# Mutating a nanobody against the UPF0102 protein EDF46_0786

The target is the UPF0102 protein EDF46_0786 from Actinomycetes.

Target sequence: MTEDRTHSSPDRGSSPDRGSRLELGAAGEEIAAEYLRECGYRVLARNWRCPEGEIDIVVADDDWVVVVEVKTRSSHAAGHPFESVTPTKLARLRRLTGAWARENPREGSRLRVDAVAVTVAGTAPPTVEHLENVA

Starting nanobody, numbered sequentially along the chain: QVQLQESGGGLVQAGGSLRLSCAVSGIPASSAATYWYRQAPGKQRELVAIIFTSGKTYYADSAKGRFTISRDNTKNTVYLQMDNLKPEDTAVYYCNALYLLRHYWGQGTQVTVSS

This is the structural model for those sequences.
């Protein structure tokens, strides 16, 4: 998103920060990105696209470049988000990881695929579940 | 050391407006995602709105179109502007900050909407 001036103006004497309004899935990705930064990762890319598909988040630390698949749900009753991460989807994520690495070479780093599940249940603060090295 | 203090609640007539404030101390307000929750008598607490460290926002269905969350970094304060208030908006409103993987809560401010 290159333009950030879509919100209504305030009519009071303050200048509040009112960035773009997100839908649930995008809010889940934002929560995941903030979680990953607090874990010590730097975000390299979000919603990165190539002919083979899209990567939700790419992060890195000194040792790893990590491709992160994010799943968001509005309640625990909708089944566990990781149950939808099938062997076929993992194979696709490995292929996307290879595509990203070929376009963005990074000397000395290893590659990993992680899954992050975000639950925005509405009655409690959002929860994050993080599975490392799923592929 | 992270502390949150809500203010701006009170009694308001239906159709009116009210602005709640969440004063943040101990950290820059921009360094934490901030949430507004509410709890009506006899009901479970429910999410109202989120403002992320990026400034992006999320609203629960009950708040869409009527409520606006915002952050003023010079005052280190997060606001909830509530317009077209209805009696069912009557609740204690709480702010919550997520900082370094911990959630911090304020004490709440009462909003009462009379018909």
């Amino acid at each position: 998103m290159t333009e950030d001036r879509t919100h209504s103006s305030p009519d009071r004497g303050s200048s509040p920060d009112r960035g773009s309004r997100l839908e649930l899935g995008a809010a889940g990705e934002e929560i995941a990105a903030e979680y990953l930064r607090e874990c010590g990762y730097r975000v390299l890319a979000r919603n990165w696209r190539c002919p083979e598909g899209e990567i939700d988040i790419v992060v890195a630390d000194d040792d790893w470049v990590v491709v992160v698949e994010v799943k968001t749900r509005s309640s625990h009753a909708a089944g566990h988000p990781f149950e939808s991460v099938t062997p076929t989807k993992l194979a696709r994520l490995r292929r996307l990881t290879g595509a990203w690495a070929r376009e963005n070479p990074r000397e000395g780093s290893r590659l990993r695929v992680d899954a992050v599940a975000v639950t925005v249940a509405g009655t409690a603060p959002p929860t994050v579940e993080h599975l490392e090295n799923v592929a | 050391q992270v502390q949150l203090q809500e203010s701006g609640g009170g009694l308001v007539q239906a159709g009116g407006s009210l602005r709640l404030s969440c004063a943040v101390s101990g950290i820059p307000a921009s360094s934490a995602a901030t949430y507004w929750y509410r709890q009506a008598p006899g009901k479970q607490r429910e999410l109202v709105a989120i403002i992320f460290t990026s400034g992006k926002t999320y609203y629960a269905d009950s708040a869409k179109g009527r409520f606006t969350i915002s952050r003023d970094n010079t005052k280190n304060t997060v606001y909830l502007q509530m317009d077209n208030l209805k009696p069912e908006d009557t609740a204690v409103y709480y702010c919550n900050a997520l900082y370094l993987l911990r959630h911090y809560w304020g004490q709440g401010t009462q909003v009462t909407v009379s018909s």

All structures and changes in binding described here were computed, and none was measured.

## Round 1: L101F

L101F, in CDR3, was predicted to stabilize the complex and became the running best. The leucine had rested against the target's helical residues Y35 and E38, with a backbone hydrogen bond to E38. Phenylalanine lay against both and also reached C39, although the hydrogen bond was not evident in this model. The broader ring probably covered more of the helix surface.

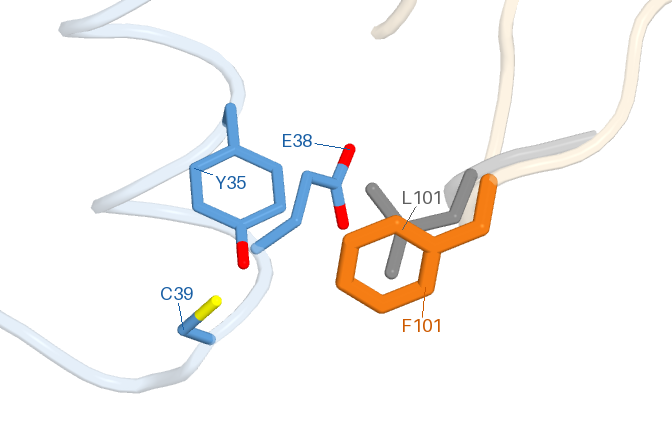
L101F with the target's Y35, E38 and C39, showing the old side chain in gray, the new one in orange and target residues in blue. Only one of the repeated predictions is pictured each time, with dashes for its possible hydrogen bonds; a bond that most other predictions lack is treated as absent in the text.

## Round 2: H103N

The calculation favored H103N, and it joined L101F in the running best. Histidine and asparagine at this CDR3 position both leaned on P125 in a target loop. A smaller polar side chain may have sat more comfortably there, but the contacts did not account for the gain.

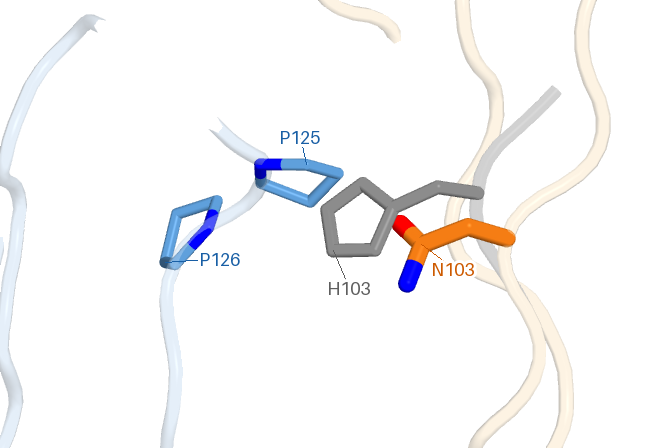
H103N beside the target's P125 and P126.

## Round 3: A33S

A33S, in CDR1, made no appreciable difference to predicted stability and was not kept. Alanine had only grazed the target's E34, whereas serine formed a hydrogen bond with it. That bond may simply have repaid the cost of taking water away from the hydroxyl and carboxylate.

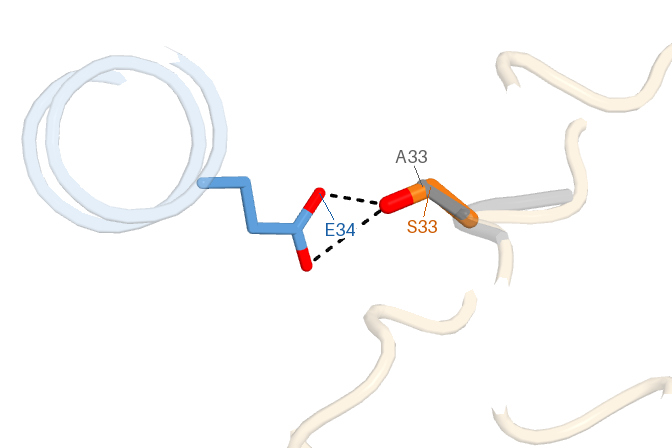
A33S with the target's E34.

## Round 4: G55Q

The calculation was indifferent to G55Q, so glycine stayed. In the running best this CDR2 residue had no lasting contact with the target, and glutamine merely brushed the target's G19, apparently too lightly to matter.

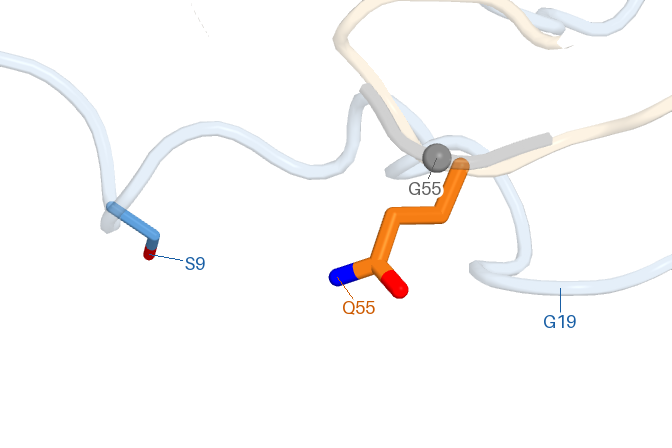
G55Q with the target's S9 and G19.

## Round 5: Y99R

Y99R left predicted stability about where it was and was set aside. The CDR3 tyrosine had no consistent target partner, and arginine made only glancing contact with the target's E38. The charges were complementary, but no salt bridge formed.

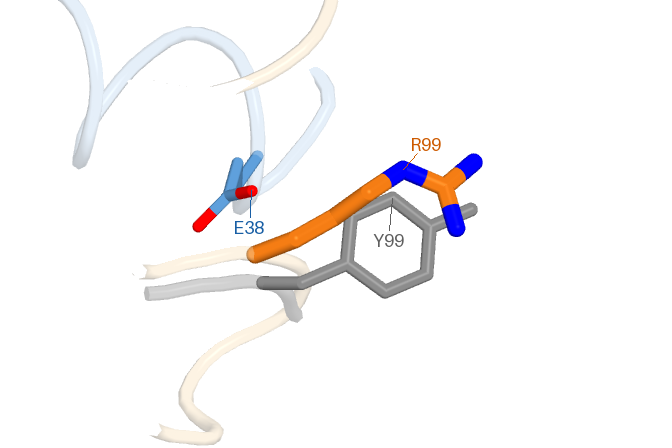
Y99R near the target's E38.

## Round 6: A33S+Y99R

Together, A33S+Y99R were neither favored nor disfavored by the calculation, and the running best stood. Serine again turned alanine's faint contact with the target's E34 into a hydrogen bond, while arginine skimmed the target's E38, which tyrosine had not engaged. Combining two neutral mutations uncovered no hidden benefit.

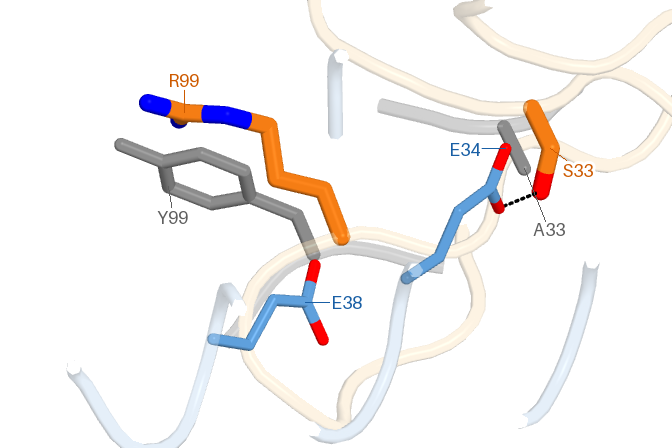
A33S+Y99R with the target's E34 and E38.

## Round 7: A33P

A33P was predicted to destabilize the complex severely and was dropped. Proline pressed against the target's E34, which alanine had scarcely reached. Since serine had been tolerated, the ring may have crowded the site or forced an unsuitable backbone shape on CDR1.

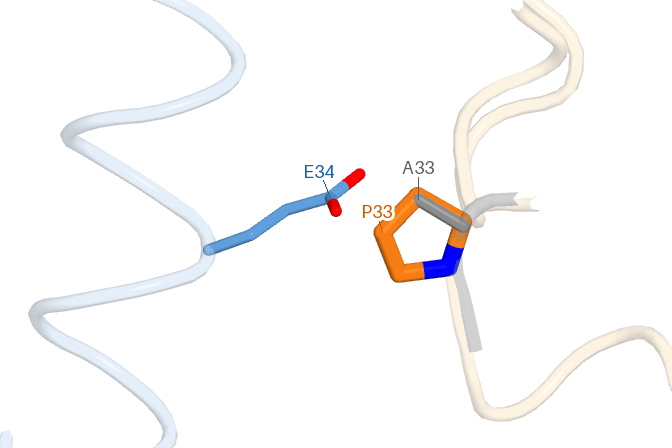
A33P against the target's E34.

## Round 8: T53Y

The calculation strongly disfavored T53Y, and threonine was retained. This CDR2 residue had nestled against the target's E34 and hydrogen-bonded to it through both backbone and side chain. Tyrosine kept the backbone bond and the packing, and extended to the target's R37, but lost the side-chain bond. The added surface seemed a poor substitute for a short, well-placed hydroxyl.

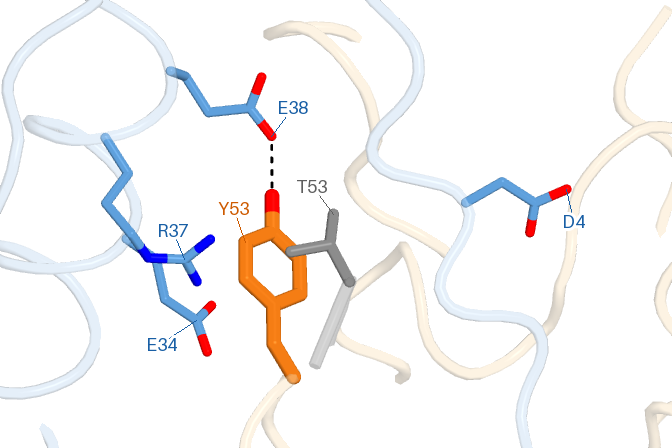
T53Y with the target's D4, E34, R37 and E38.

## Round 9: A29S

Predicted stability was essentially unchanged by A29S, which was not adopted. Neither alanine nor serine at this CDR1 position held any contact with the target, so the new hydroxyl had no partner across the interface.

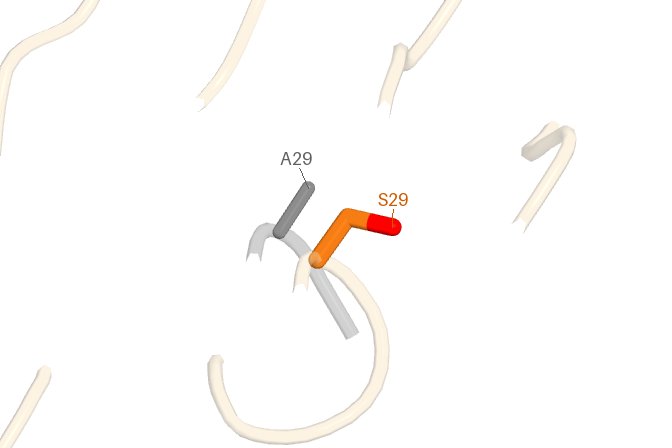
A29S, with no target residue close enough to be drawn.

## Round 10: S54T

S54T came out level with the running best in the calculation and was not carried forward. Serine and threonine at this CDR2 position each hydrogen-bonded to the target's E30. The hydroxyl appeared to do the work, with the extra methyl group merely accommodated.

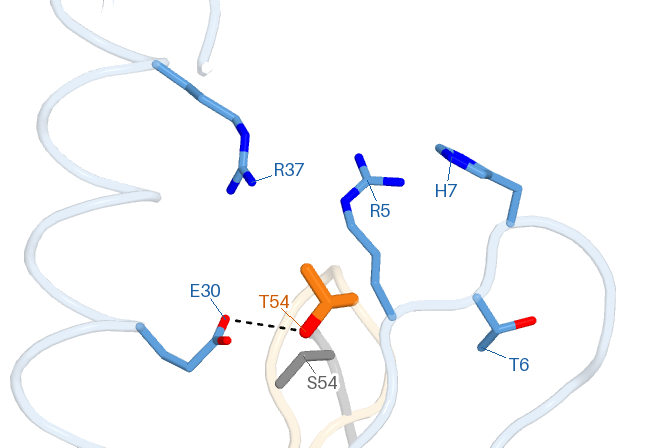
S54T with the target's R5, T6, H7, E30 and R37.

## Round 11: S31K+Y59F

The pair S31K+Y59F had little net effect on predicted stability, and neither mutation was kept. In CDR1, lysine stayed clear of the target, as serine had. In CDR2, phenylalanine lay against the target's R21 just as tyrosine had, suggesting that the ring was enough for this contact.

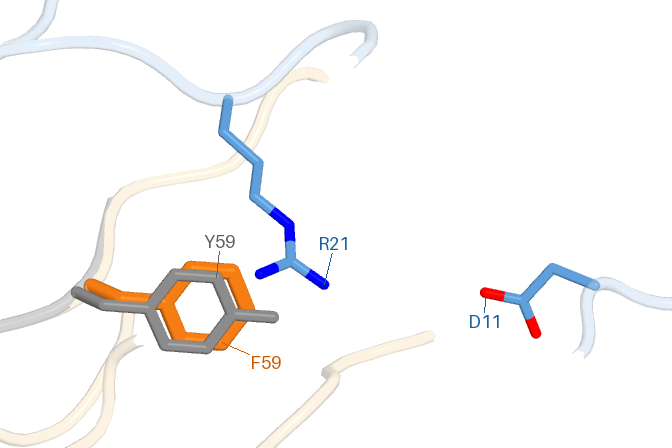
Y59F with the target's D11 and R21.

## Round 12: Y58F

Y58F was disfavored by the calculation and discarded. The CDR2 tyrosine had sat against the target's E23, L24 and A27, where a loop runs into a helix, and phenylalanine met the same residues. The contacts therefore left the loss unexplained, though the hydroxyl may have improved the fit or the solvation of this spot.

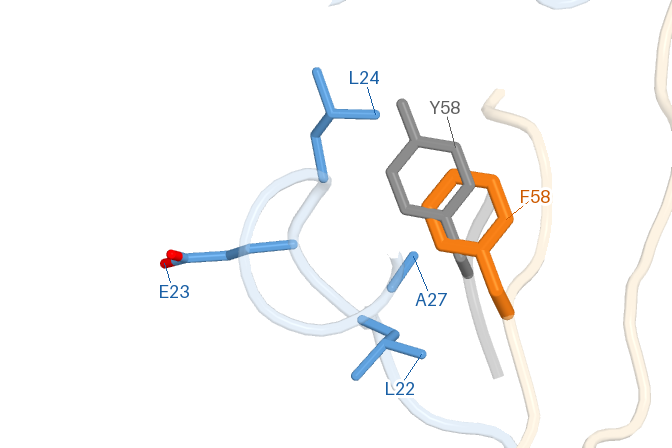
Y58F with the target's L22, E23, L24 and A27.

## Round 13: T53H

A large destabilization was predicted for T53H, so the running best was unchanged. Like tyrosine, histidine preserved the packing and backbone hydrogen bond with the target's E34 but gave up threonine's side-chain bond. Both rings can donate hydrogen bonds, which suggested that the donor's reach and direction were what counted.

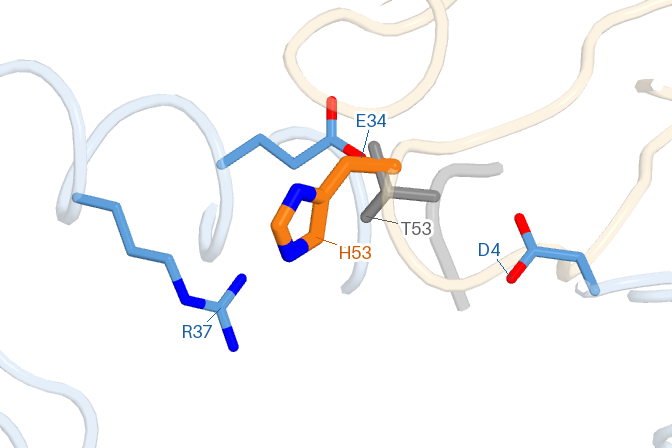
T53H with the target's D4, E34 and R37.

## Round 14: Y58T

Y58T was heavily disfavored by the calculation and was not kept. Threonine lost tyrosine's contact with the target's L24 and only just reached E23 and A27. The nanobody also shifted: its F52 and K56 came away from the target's L22, and its T57 lost a backbone hydrogen bond to the target's S20. The ring at position 58 probably helped seat CDR2 as a whole, since a hydroxyl on a short side chain could not replace it.

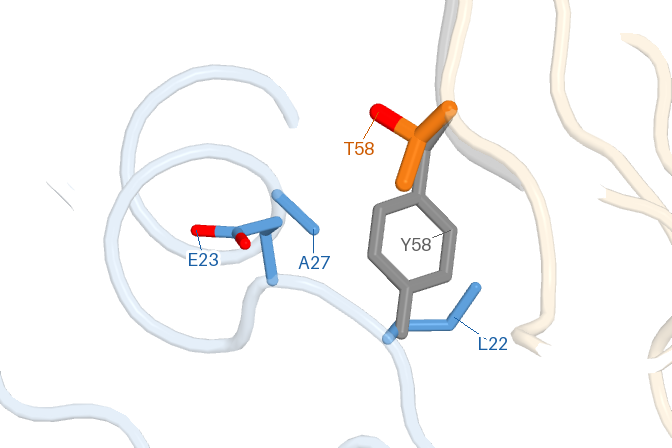
Y58T with the target's L22, E23 and A27, the old binder laid onto the new pose.

## Round 15: A33L

With A33L, the complex was predicted to be much less stable, and alanine remained. The light touch on the target's E34 gave way to a model in which the nanobody could not be placed reliably, so leucine's contacts could not be read. Alongside serine and proline, this pointed to a site with room for only a small residue.

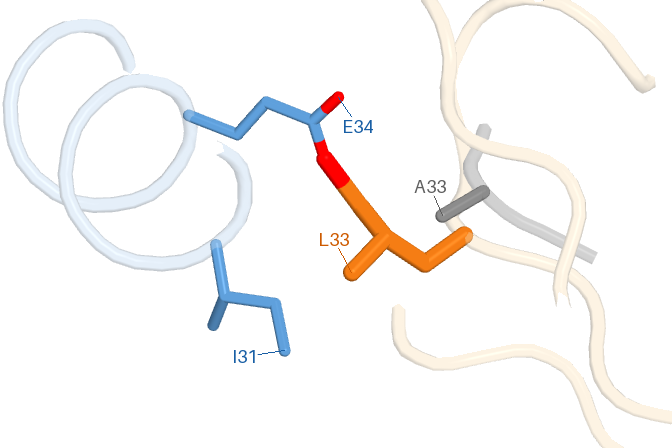
A33L with the target's I31 and E34.

## Round 16: A33Y+T57H

A33Y+T57H was predicted to destabilize the complex greatly, and both mutations were dropped. Beforehand, A33 had grazed the target's E34. T57, in CDR2, had made backbone-to-backbone hydrogen bonds with the target's S20 and L22, plus a side-chain bond to the S20 backbone. The variant had no trustworthy binding mode. Bulk at position 33 was a plausible cause, but the effect of T57H could not be separated from it.

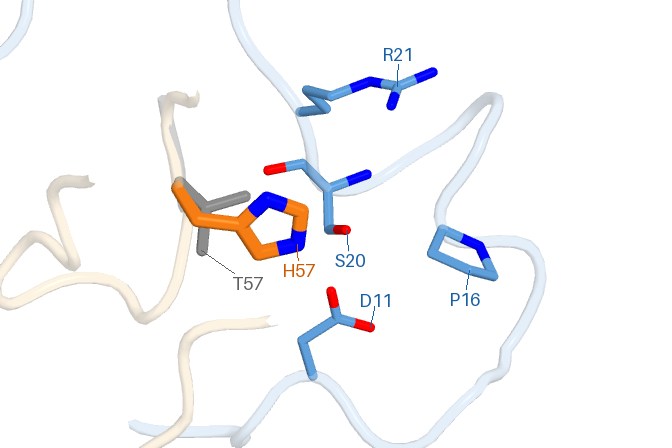
T57H with the target's D11, P16, S20 and R21, the variant laid onto the earlier design's pose.

## Round 17: Y59F+L98S

Y59F+L98S was favored by the calculation and became the running best. Phenylalanine preserved tyrosine's contact with the target's R21, while neither leucine nor serine at CDR3 position 98 engaged the target steadily. The contacts offered no explanation, although an indirect effect on CDR3 shape was possible. Y59F had appeared earlier in a neutral pair, but neither mutation was tested alone, so neither could be credited.

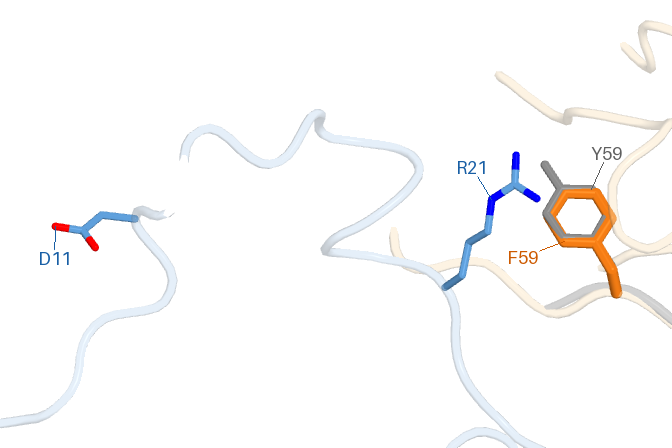
Y59F beside the target's D11 and R21.

## The best design and what the target wants

The best design carried Y59F+L98S+L101F+H103N. It was predicted to form a far more stable complex than the starting nanobody, with a confidently modelled interface.

Its sequence: QVQLQESGGGLVQAGGSLRLSCAVSGIPASSAATYWYRQAPGKQRELVAIIFTSGKTYFADSAKGRFTISRDNTKNTVYLQMDNLKPEDTAVYYCNASYLFRNYWGQGTQVTVSS

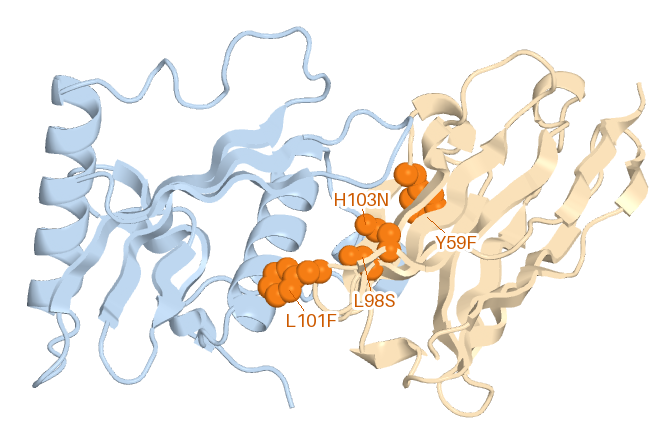
The whole final complex, with the target in pale blue, the binder in pale orange and the side chains that differ from the start as orange spheres.

Much of the modelled interface rested on CDR2. The predictions favored tyrosine at 58 against the target's E23, L24 and A27, threonine at 53 for its hydrogen bonds to the target's E34, and serine or threonine at 54 facing the target's E30. Either aromatic residue tried at 59 covered the target's R21. In CDR3, the calculation preferred phenylalanine to leucine at 101, over the target's Y35, E38 and C39, and asparagine to histidine at 103, beside the target's P125.

Other contacts were never tested individually. The nanobody's F52 spanned the target's L22, A27, E30, I31 and E34, its K56 and K64 formed salt bridges with E30 and E23, and its T57 paired with the backbone of S20 and L22. Its Y35, Y37, Q44, R45, L47 and W105 held the target loop from G122 to P126.

The predictions favored keeping binder position 33 as small as alanine or serine, and avoiding proline or bulk there, rings at 53, and the loss of either the ring or the hydroxyl at 58. An extra hydrogen bond or a nearby opposite charge brought no predicted gain by itself.